The binder covers a mostly helical surface of a Pseudomonadota protein, the antitoxin Xre/MbcA/ParS-like toxin-binding domain-containing protein. Nonpolar and basic side chains share this surface, with loops along its border.

Target sequence: MYQAHAPKQPSNEPGFILAKATIRAATLLGITGRHLAEVIGSSESTVSRVASGERPLPPESKPGQMAALVVRIYRSLDALVGNDGDQRMRWISSYNDALHAVPKEAMLTPEGLVRVVTYLDGARALA

Starting design, a 93-residue minibinder: DKEIDRLFEKAIEAAIKKMNGLSAELIREIFAIAREDIEKQFGKLMKKAGISSGKDIIKLLAGMSEEELQEIFDAANVPQDVIESLIEAIKNN

Predicted complex (target, then binder):
Amino acid sequence: MYQAHAPKQPSNEPGFILAKATIRAATLLGITGRHLAEVIGSSESTVSRVASGERPLPPESKPGQMAALVVRIYRSLDALVGNDGDQRMRWISSYNDALHAVPKEAMLTPEGLVRVVTYLDGARALA
Amino acid sequence: DKEIDRLFEKAIEAAIKKMNGLSAELIREIFAIAREDIEKQFGKLMKKAGISSGKDIIKLLAGMSEEELQEIFDAANVPQDVIESLIEAIKNN
Repeated sequence: MYQAHAPKQPSNEPGFILAKATIRAATLLGITGRHLAEVIGSSESTVSRVASGERPLPPESKPGQMAALVVRIYRSLDALVGNDGDQRMRWISSYNDALHAVPKEAMLTPEGLVRVVTYLDGARALA
Repeated sequence: DKEIDRLFEKAIEAAIKKMNGLSAELIREIFAIAREDIEKQFGKLMKKAGISSGKDIIKLLAGMSEEELQEIFDAANVPQDVIESLIEAIKNN
């Protein structure tokens, strides 16, 4: 009987670094683990293991690439609204005319995720 | 303010040199996420120590052992590699 143990908690592996950052960004954006799982194309159980540090998000993988975009959304949104968690959560959950979508819902597809990133990057440049 | 900005830039530079497989921009984004929680810990320390300047908080941190610094940053739920870069920046005056 084989049990695969999580790798040692290596401090230098990029996939574990990204995993921690992604979970923290999701928390600060007010999105659930279930929602994050859909955004990055993984299962809820995978996201749970990512959150516990048992599983990495390799940056070159598809889930890792999506996760890096979630991190970027947090940074861009935080730069626009500052350290106001209520404003961040309100923005992500409210219908946005320029996106023709609720950003939280738009993130569920790869196209929508990129549109949210691109919108926020553009808004930062004008600010 | 400026002293805390300089601390983070030093830590980011150290992280960029050591963290393979992550772009410099992604590393900066990771530090930006961690900074919010780290600054909360700094604020708590400043209140407890009765200090009000970024220069004084940097001096306080420089006087702490690496174990004490590790505990403070662990309480902020910061990735270990970010913690290591911060400790290096604090200890390299």

All structures and binding effects described here were computed, not measured. Each round made one mutation in the baseline, the best binder up to that point.

## Round 1: A32L

A32L enlarged an alanine in the binder's second helix. The starting design had no reliably modelled pose, so the alanine's partners were unknown. Against the target, the A32L form was predicted to perform worse than the baseline. It could not be placed reliably either, leaving the decline unexplained.

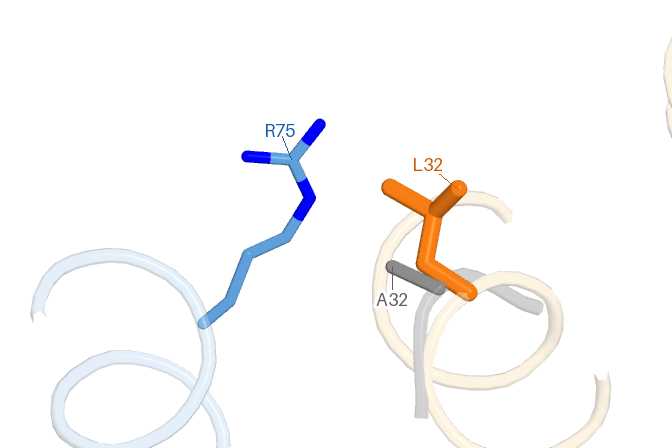
Binder mutation A32L near target R75, with the old side chain in gray, the new one in orange and target residues in blue. Dashes in these pictures mark polar contacts in a single prediction; the discussion ignores those that don't recur across predictions.

## Round 2: L22I

L22I moved the side-chain branch closer to the backbone at a binder loop position with no established contacts. Predicted affinity for this variant was lower than the baseline's. Its placement stayed uncertain, and leucine was kept.

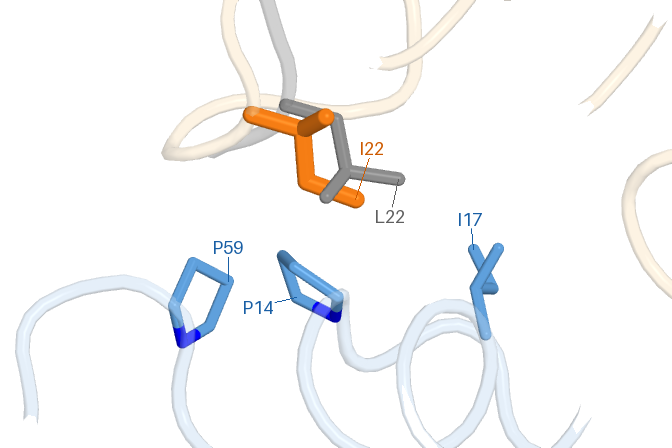
Binder mutation L22I with target P14, I17 and P59.

## Round 3: L22W

L22W replaced the same loop leucine with a large aromatic residue. With tryptophan in place, the target was expected to be engaged less well than by the baseline. No dependable pose emerged, but the two substitutions together suggested that hydrophobicity alone was not enough here.

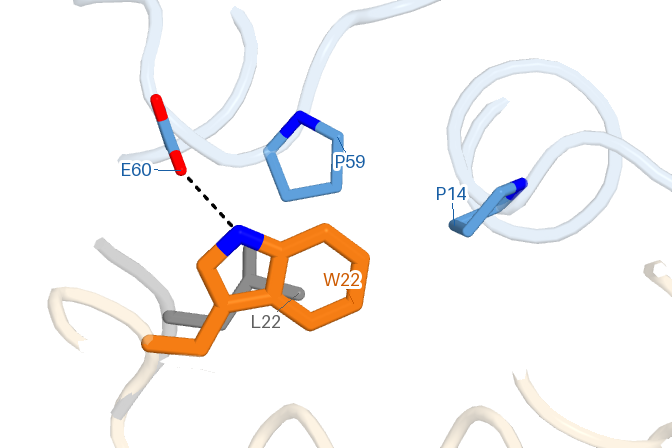
Binder mutation L22W with target P14, P59 and E60, the old binder overlaid on the new pose.

## Round 4: E25W

E25W exchanged an acid in the second helix, its partners still undefined, for an indole ring. The E25W form performed worse than the baseline in the prediction. There were no trustworthy contacts to explain why, and the starting design remained the baseline.

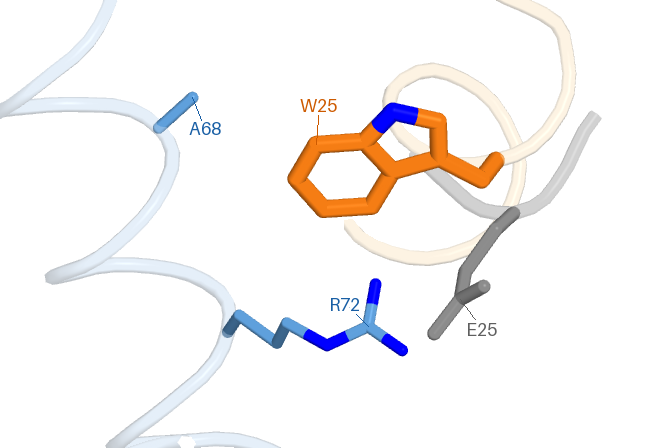
Binder mutation E25W with target A68 and R72.

## Round 5: E29D

E29D shortened another second-helix glutamate, also without known partners, by one methylene while preserving its charge. The variant's computed affinity was far higher than the baseline's.

The binder now had a credible pose. Its D29 lay against target R72 and R75 and formed salt bridges with both. The shorter, less flexible side chain probably held its carboxylate where both arginines could reach it while letting the helix sit close. E29D was carried forward.

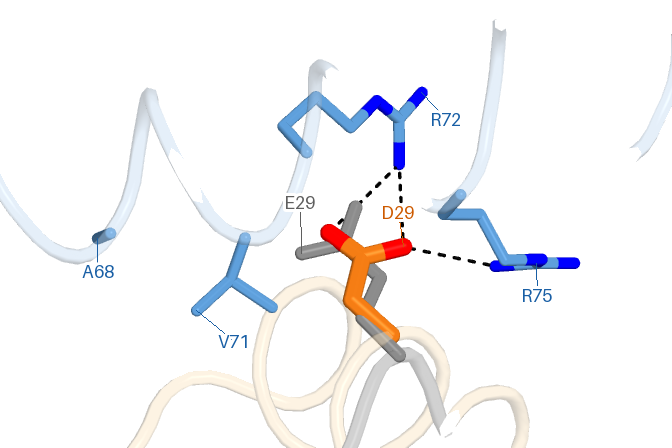
Binder mutation E29D with target A68, V71, R72 and R75.

## Round 6: N77D

N77D put a charge on a binder loop residue that had hydrogen-bonded to target K20. With this mutation, the modelled binder engaged the target about as well as the baseline did. The aspartate formed a salt bridge with the same lysine, an attraction perhaps offset by the cost of stripping water from the charges. Asparagine stayed.

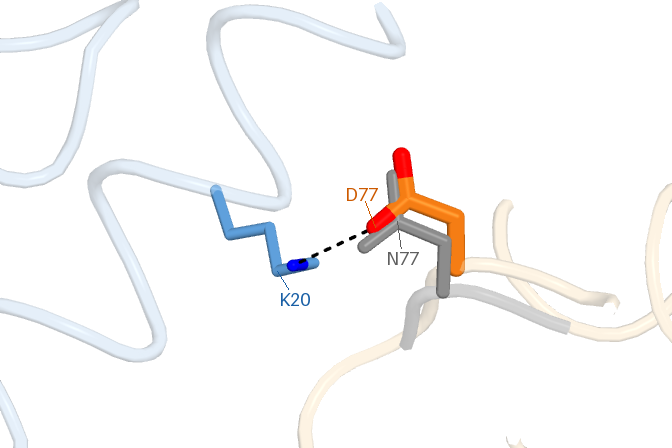
Binder mutation N77D with target K20.

## Round 7: E25W

E25W was tried again, now on the E29D baseline, where the glutamate formed a salt bridge with target R72. Against the target, this form was predicted to perform far worse. Tryptophan only grazed the arginine, so a charge pair had apparently been lost with almost no packing in return. Glutamate was retained.

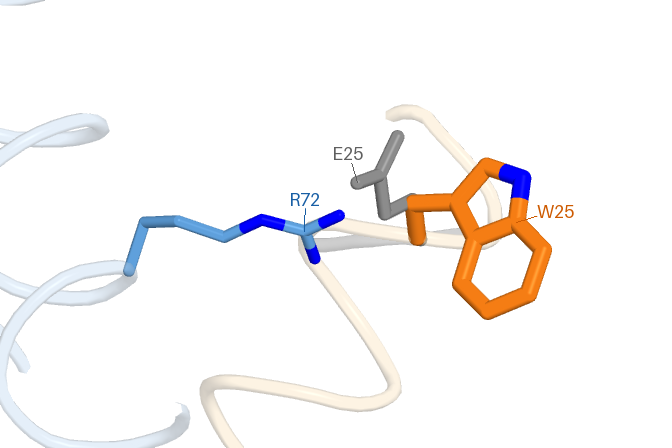
Binder mutation E25W with target R72.

## Round 8: P79I

P79I replaced a binder loop proline that rested on target I17 and K20. Predicted affinity fell below the baseline's, and the mutation was dropped. Isoleucine kept only the lysine contact. Binder I30 also lost target I17, and binder N77 lost its hydrogen bond to target K20, suggesting that the branched residue had disturbed the local fit.

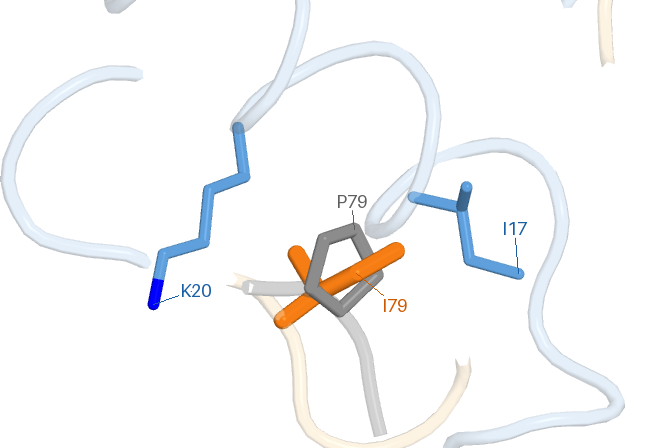
Binder mutation P79I with target I17 and K20.

## Round 9: P79N

P79N put a small polar residue in place of the same proline, which touched target I17 and K20. With asparagine there, predicted engagement was about equal to the baseline's. Both contacts survived, and binder D81 gained one with target N12. Compact shape seemed to matter more here than hydrophobicity or the proline ring itself. The baseline was unchanged.

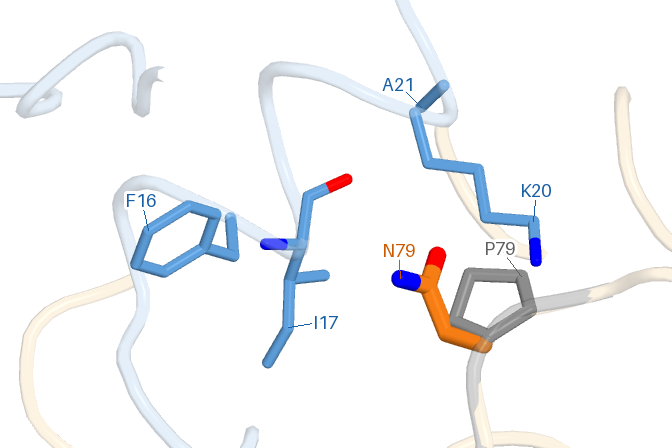
Binder mutation P79N with target F16, I17, K20 and A21.

## Round 10: I30T

I30T made a second-helix residue smaller and more polar where it had packed against target I17 and A21. The I30T form fared far worse than the baseline in the computation, and its pose was no longer reliable. Threonine probably covered this nonpolar patch poorly and brought a hydroxyl with no good partner. Isoleucine was kept.

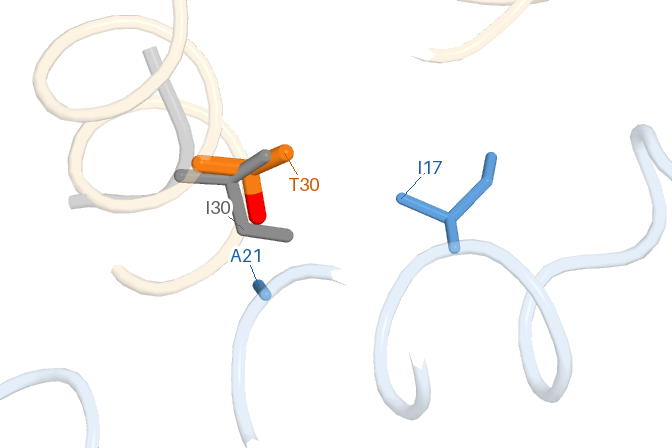
Binder mutation I30T with target I17 and A21.

## Round 11: A32E

A32E introduced an acid where the second-helix alanine touched target R75. Computed affinity was far lower than the baseline's. Glutamate still touched the arginine but formed no salt bridge, while binder E36 gained a hydrogen bond to target N83. These contacts did not explain so large a loss. Since leucine had also fared worse, the position may need a small side chain, and alanine stayed.

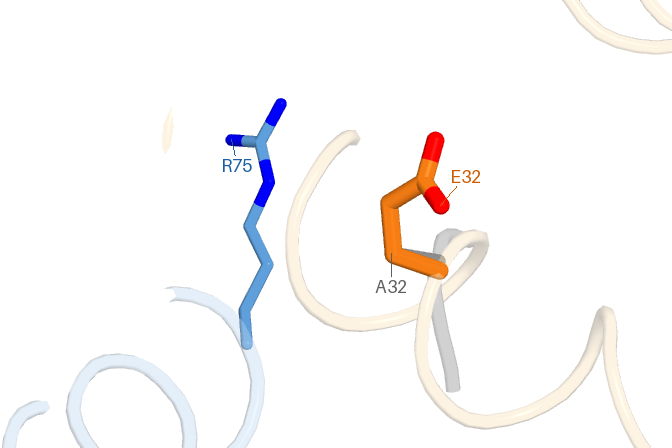
Binder mutation A32E with target R75.

## Round 12: R28K

R28K swapped one basic residue for another in the second helix, where the arginine only brushed target R75. With lysine in place, the target was predicted to be engaged about as well as by the baseline. Lysine made fuller contact with target R75 but still set one positive charge beside another, which may have limited any benefit. It was not adopted.

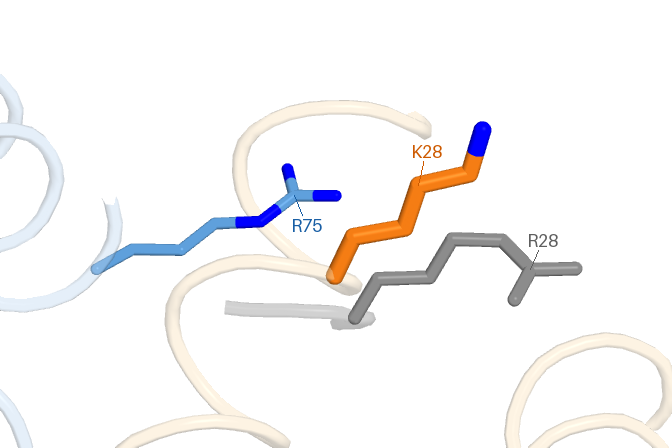
Binder mutation R28K with target R75.

## Round 13: I33V

I33V trimmed one carbon from a second-helix residue that contacted target A21, R24, A25, V71 and Y74. Against the target, the I33V form was predicted to perform better than the baseline.

Valine retained target R24, A25 and Y74, and binder R28 now settled against target R75. Isoleucine may have been slightly too bulky, with valine allowing the helix to seat more comfortably despite its shorter reach. I33V joined E29D in the baseline.

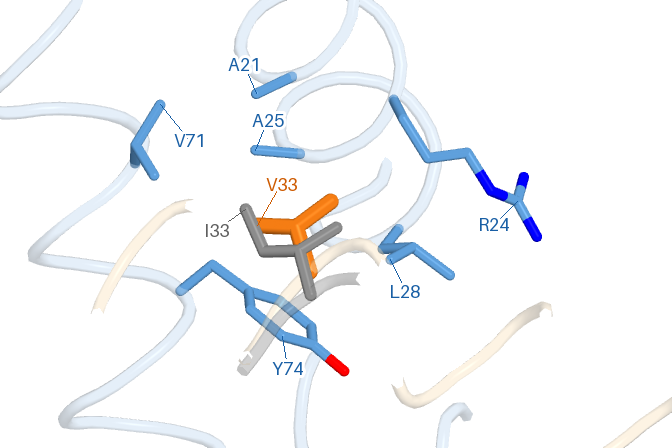
Binder mutation I33V with target A21, R24, A25, L28, V71 and Y74.

## Round 14: L22M

L22M put an unbranched chain in place of the binder loop leucine, which now lay against target P14, I17 and P59. The variant's predicted affinity was similar to the baseline's. Methionine kept target P14 and I17 but not P59, and binder L26 lost target L18. Its flexibility may have allowed a fit that isoleucine and tryptophan could not manage, although those were tried on the starting design. Leucine remained.

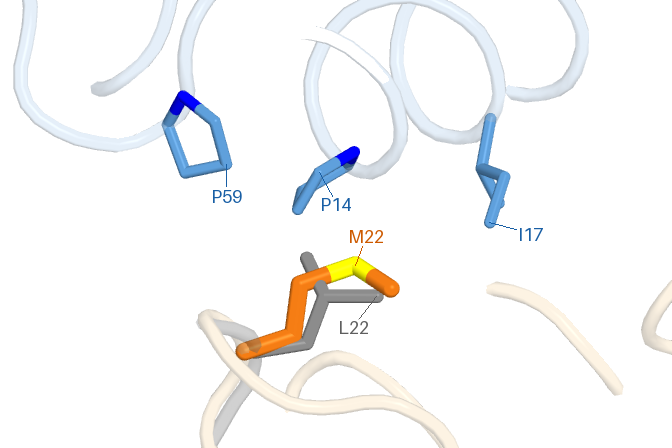
Binder mutation L22M with target P14, I17 and P59.

## Round 15: K40W

K40W removed a second-helix lysine whose positive charge sat near that of target R24. With tryptophan in place, modelled engagement was far worse than the baseline's, and the mutation was dropped.

The ring hardly reached target R24, and the binder shifted. Binder L22 left target P14 and I17 for A68, and binder E25 lost a salt bridge to target R75. Binder I16 and L26 gained contacts with target I17 and R72, respectively. The bulky ring probably cost more in overall fit than was gained by relieving the repulsion.

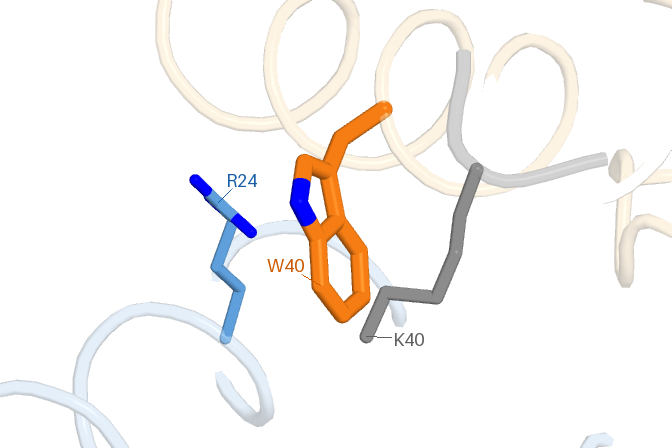
Binder mutation K40W with target R24, the old binder overlaid on the new pose.

## Round 16: D29Q

D29Q put a longer, neutral amide in place of the binder aspartate that touched target V71 and paired with target R72 and R75. This form was predicted to perform far worse than the baseline. Glutamine touched both arginines without salt bridges, and target R75 also lost its bridge to binder E25 and its packing with binder R28. Taken with glutamate's poor showing, this suggested that both charge and short length mattered. Aspartate was kept.

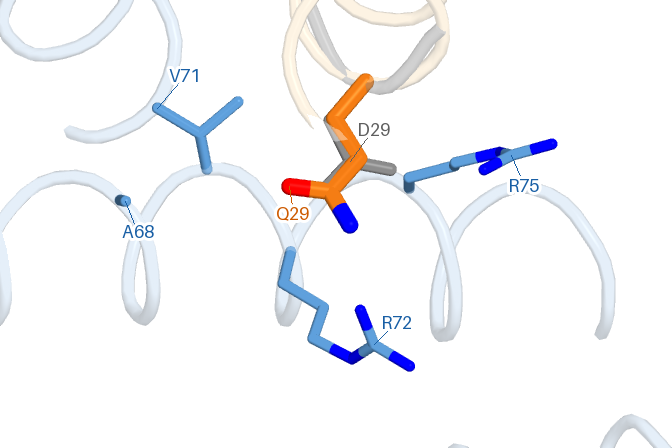
Binder mutation D29Q with target A68, V71, R72 and R75.

## Round 17: D81I

D81I replaced an acid in the binder's fifth helix that lay against target I17. Computed affinity was higher than the baseline's.

Isoleucine kept that contact and added a backbone hydrogen bond with target N12, while binder M19 came to rest on target P14 and I17. A hydrocarbon side chain was probably a better neighbour for this nonpolar patch than a carboxylate. D81I was carried forward with E29D and I33V.

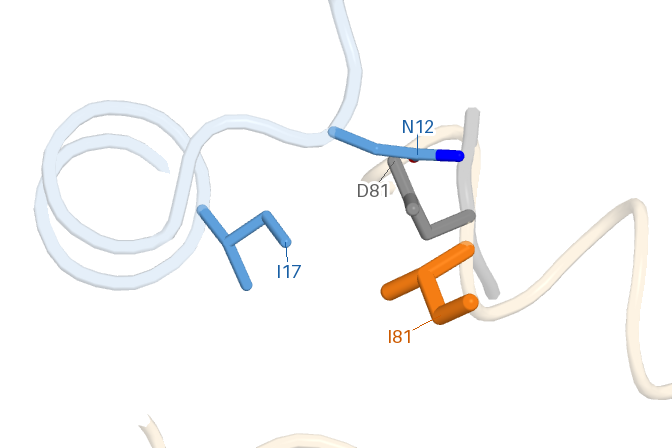
Binder mutation D81I with target N12 and I17.

## Round 18: N20Y

N20Y enlarged a binder loop residue that only skimmed target P14. With tyrosine in place, the target was expected to be engaged less well than by the baseline. The tyrosine contacted target N12 and I17, but binder M19 lost target P14 and I17. It seemed to have displaced a better-fitting neighbour, and asparagine was retained.

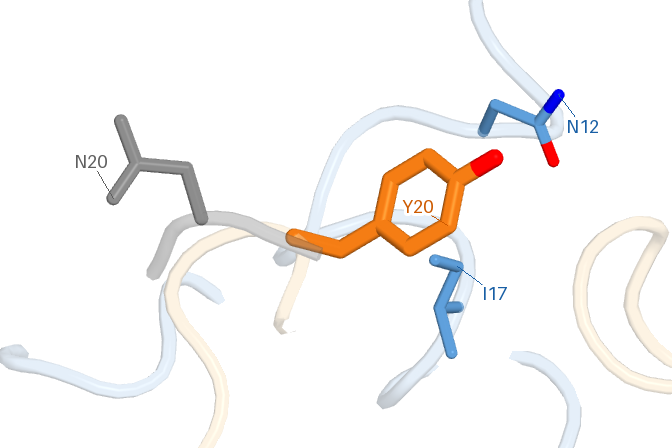
Binder mutation N20Y with target N12 and I17.

## Round 19: R28E

R28E reversed the charge of the second-helix arginine that lay against the likewise positive target R75. The R28E form was predicted to perform on a par with the baseline. Glutamate formed a salt bridge with target R75, but binder E25 lost its own, so one charge pair had apparently just replaced another. The mutation was not kept.

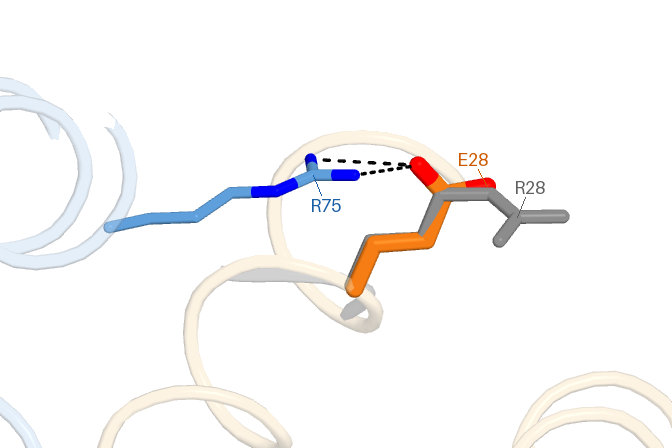
Binder mutation R28E with target R75.

## The resulting design

The best design was that of round 17, carrying E29D, I33V and D81I. It had a confidently modelled interface and was predicted to bind far better than the start.

Final sequence: DKEIDRLFEKAIEAAIKKMNGLSAELIRDIFAVAREDIEKQFGKLMKKAGISSGKDIIKLLAGMSEEELQEIFDAANVPQIVIESLIEAIKNN

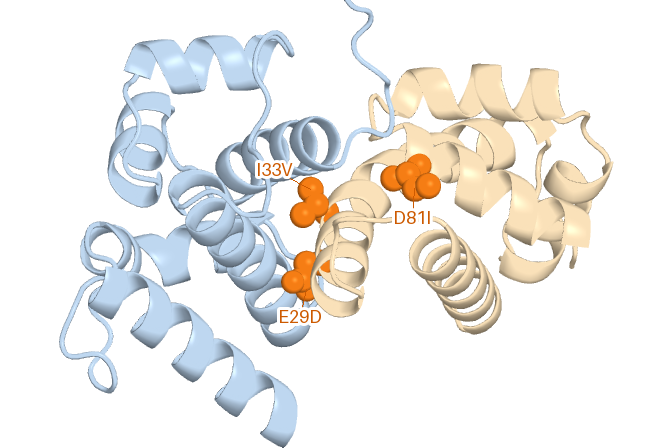
The whole final complex, with the target in pale blue, the binder in pale orange and the side chains that differ from the start as orange spheres.

## What this target wants

The predictions favored a binder helix that set acids against the target's arginines and aliphatic side chains on its nonpolar patches. Binder position 29 did best with a short acid, aspartate, sharing target R72 and R75 with binder E25. Binder I30 covered target I17 and A21, while valine at 33 and alanine at 32 were preferred to the larger residues tried. Further along, binder E36 paired with target R88 and binder D37 with target R24, though neither acid was varied.

Around target P14 and I17, the favored design supplied nonpolar cover from binder M19, L22 and I81, with a compact proline or asparagine at 79. Binder position 22 also accepted methionine, 28 took either charge, and 77 took an amide or an acid.

The predictions argued against tryptophan at binder positions 22, 25 and 40, tyrosine at 20, isoleucine at 22 and 79, threonine at 30, and the longer glutamate or glutamine at 29. They also gave no reward for a new contact that merely took a target residue away from a well-placed neighbour.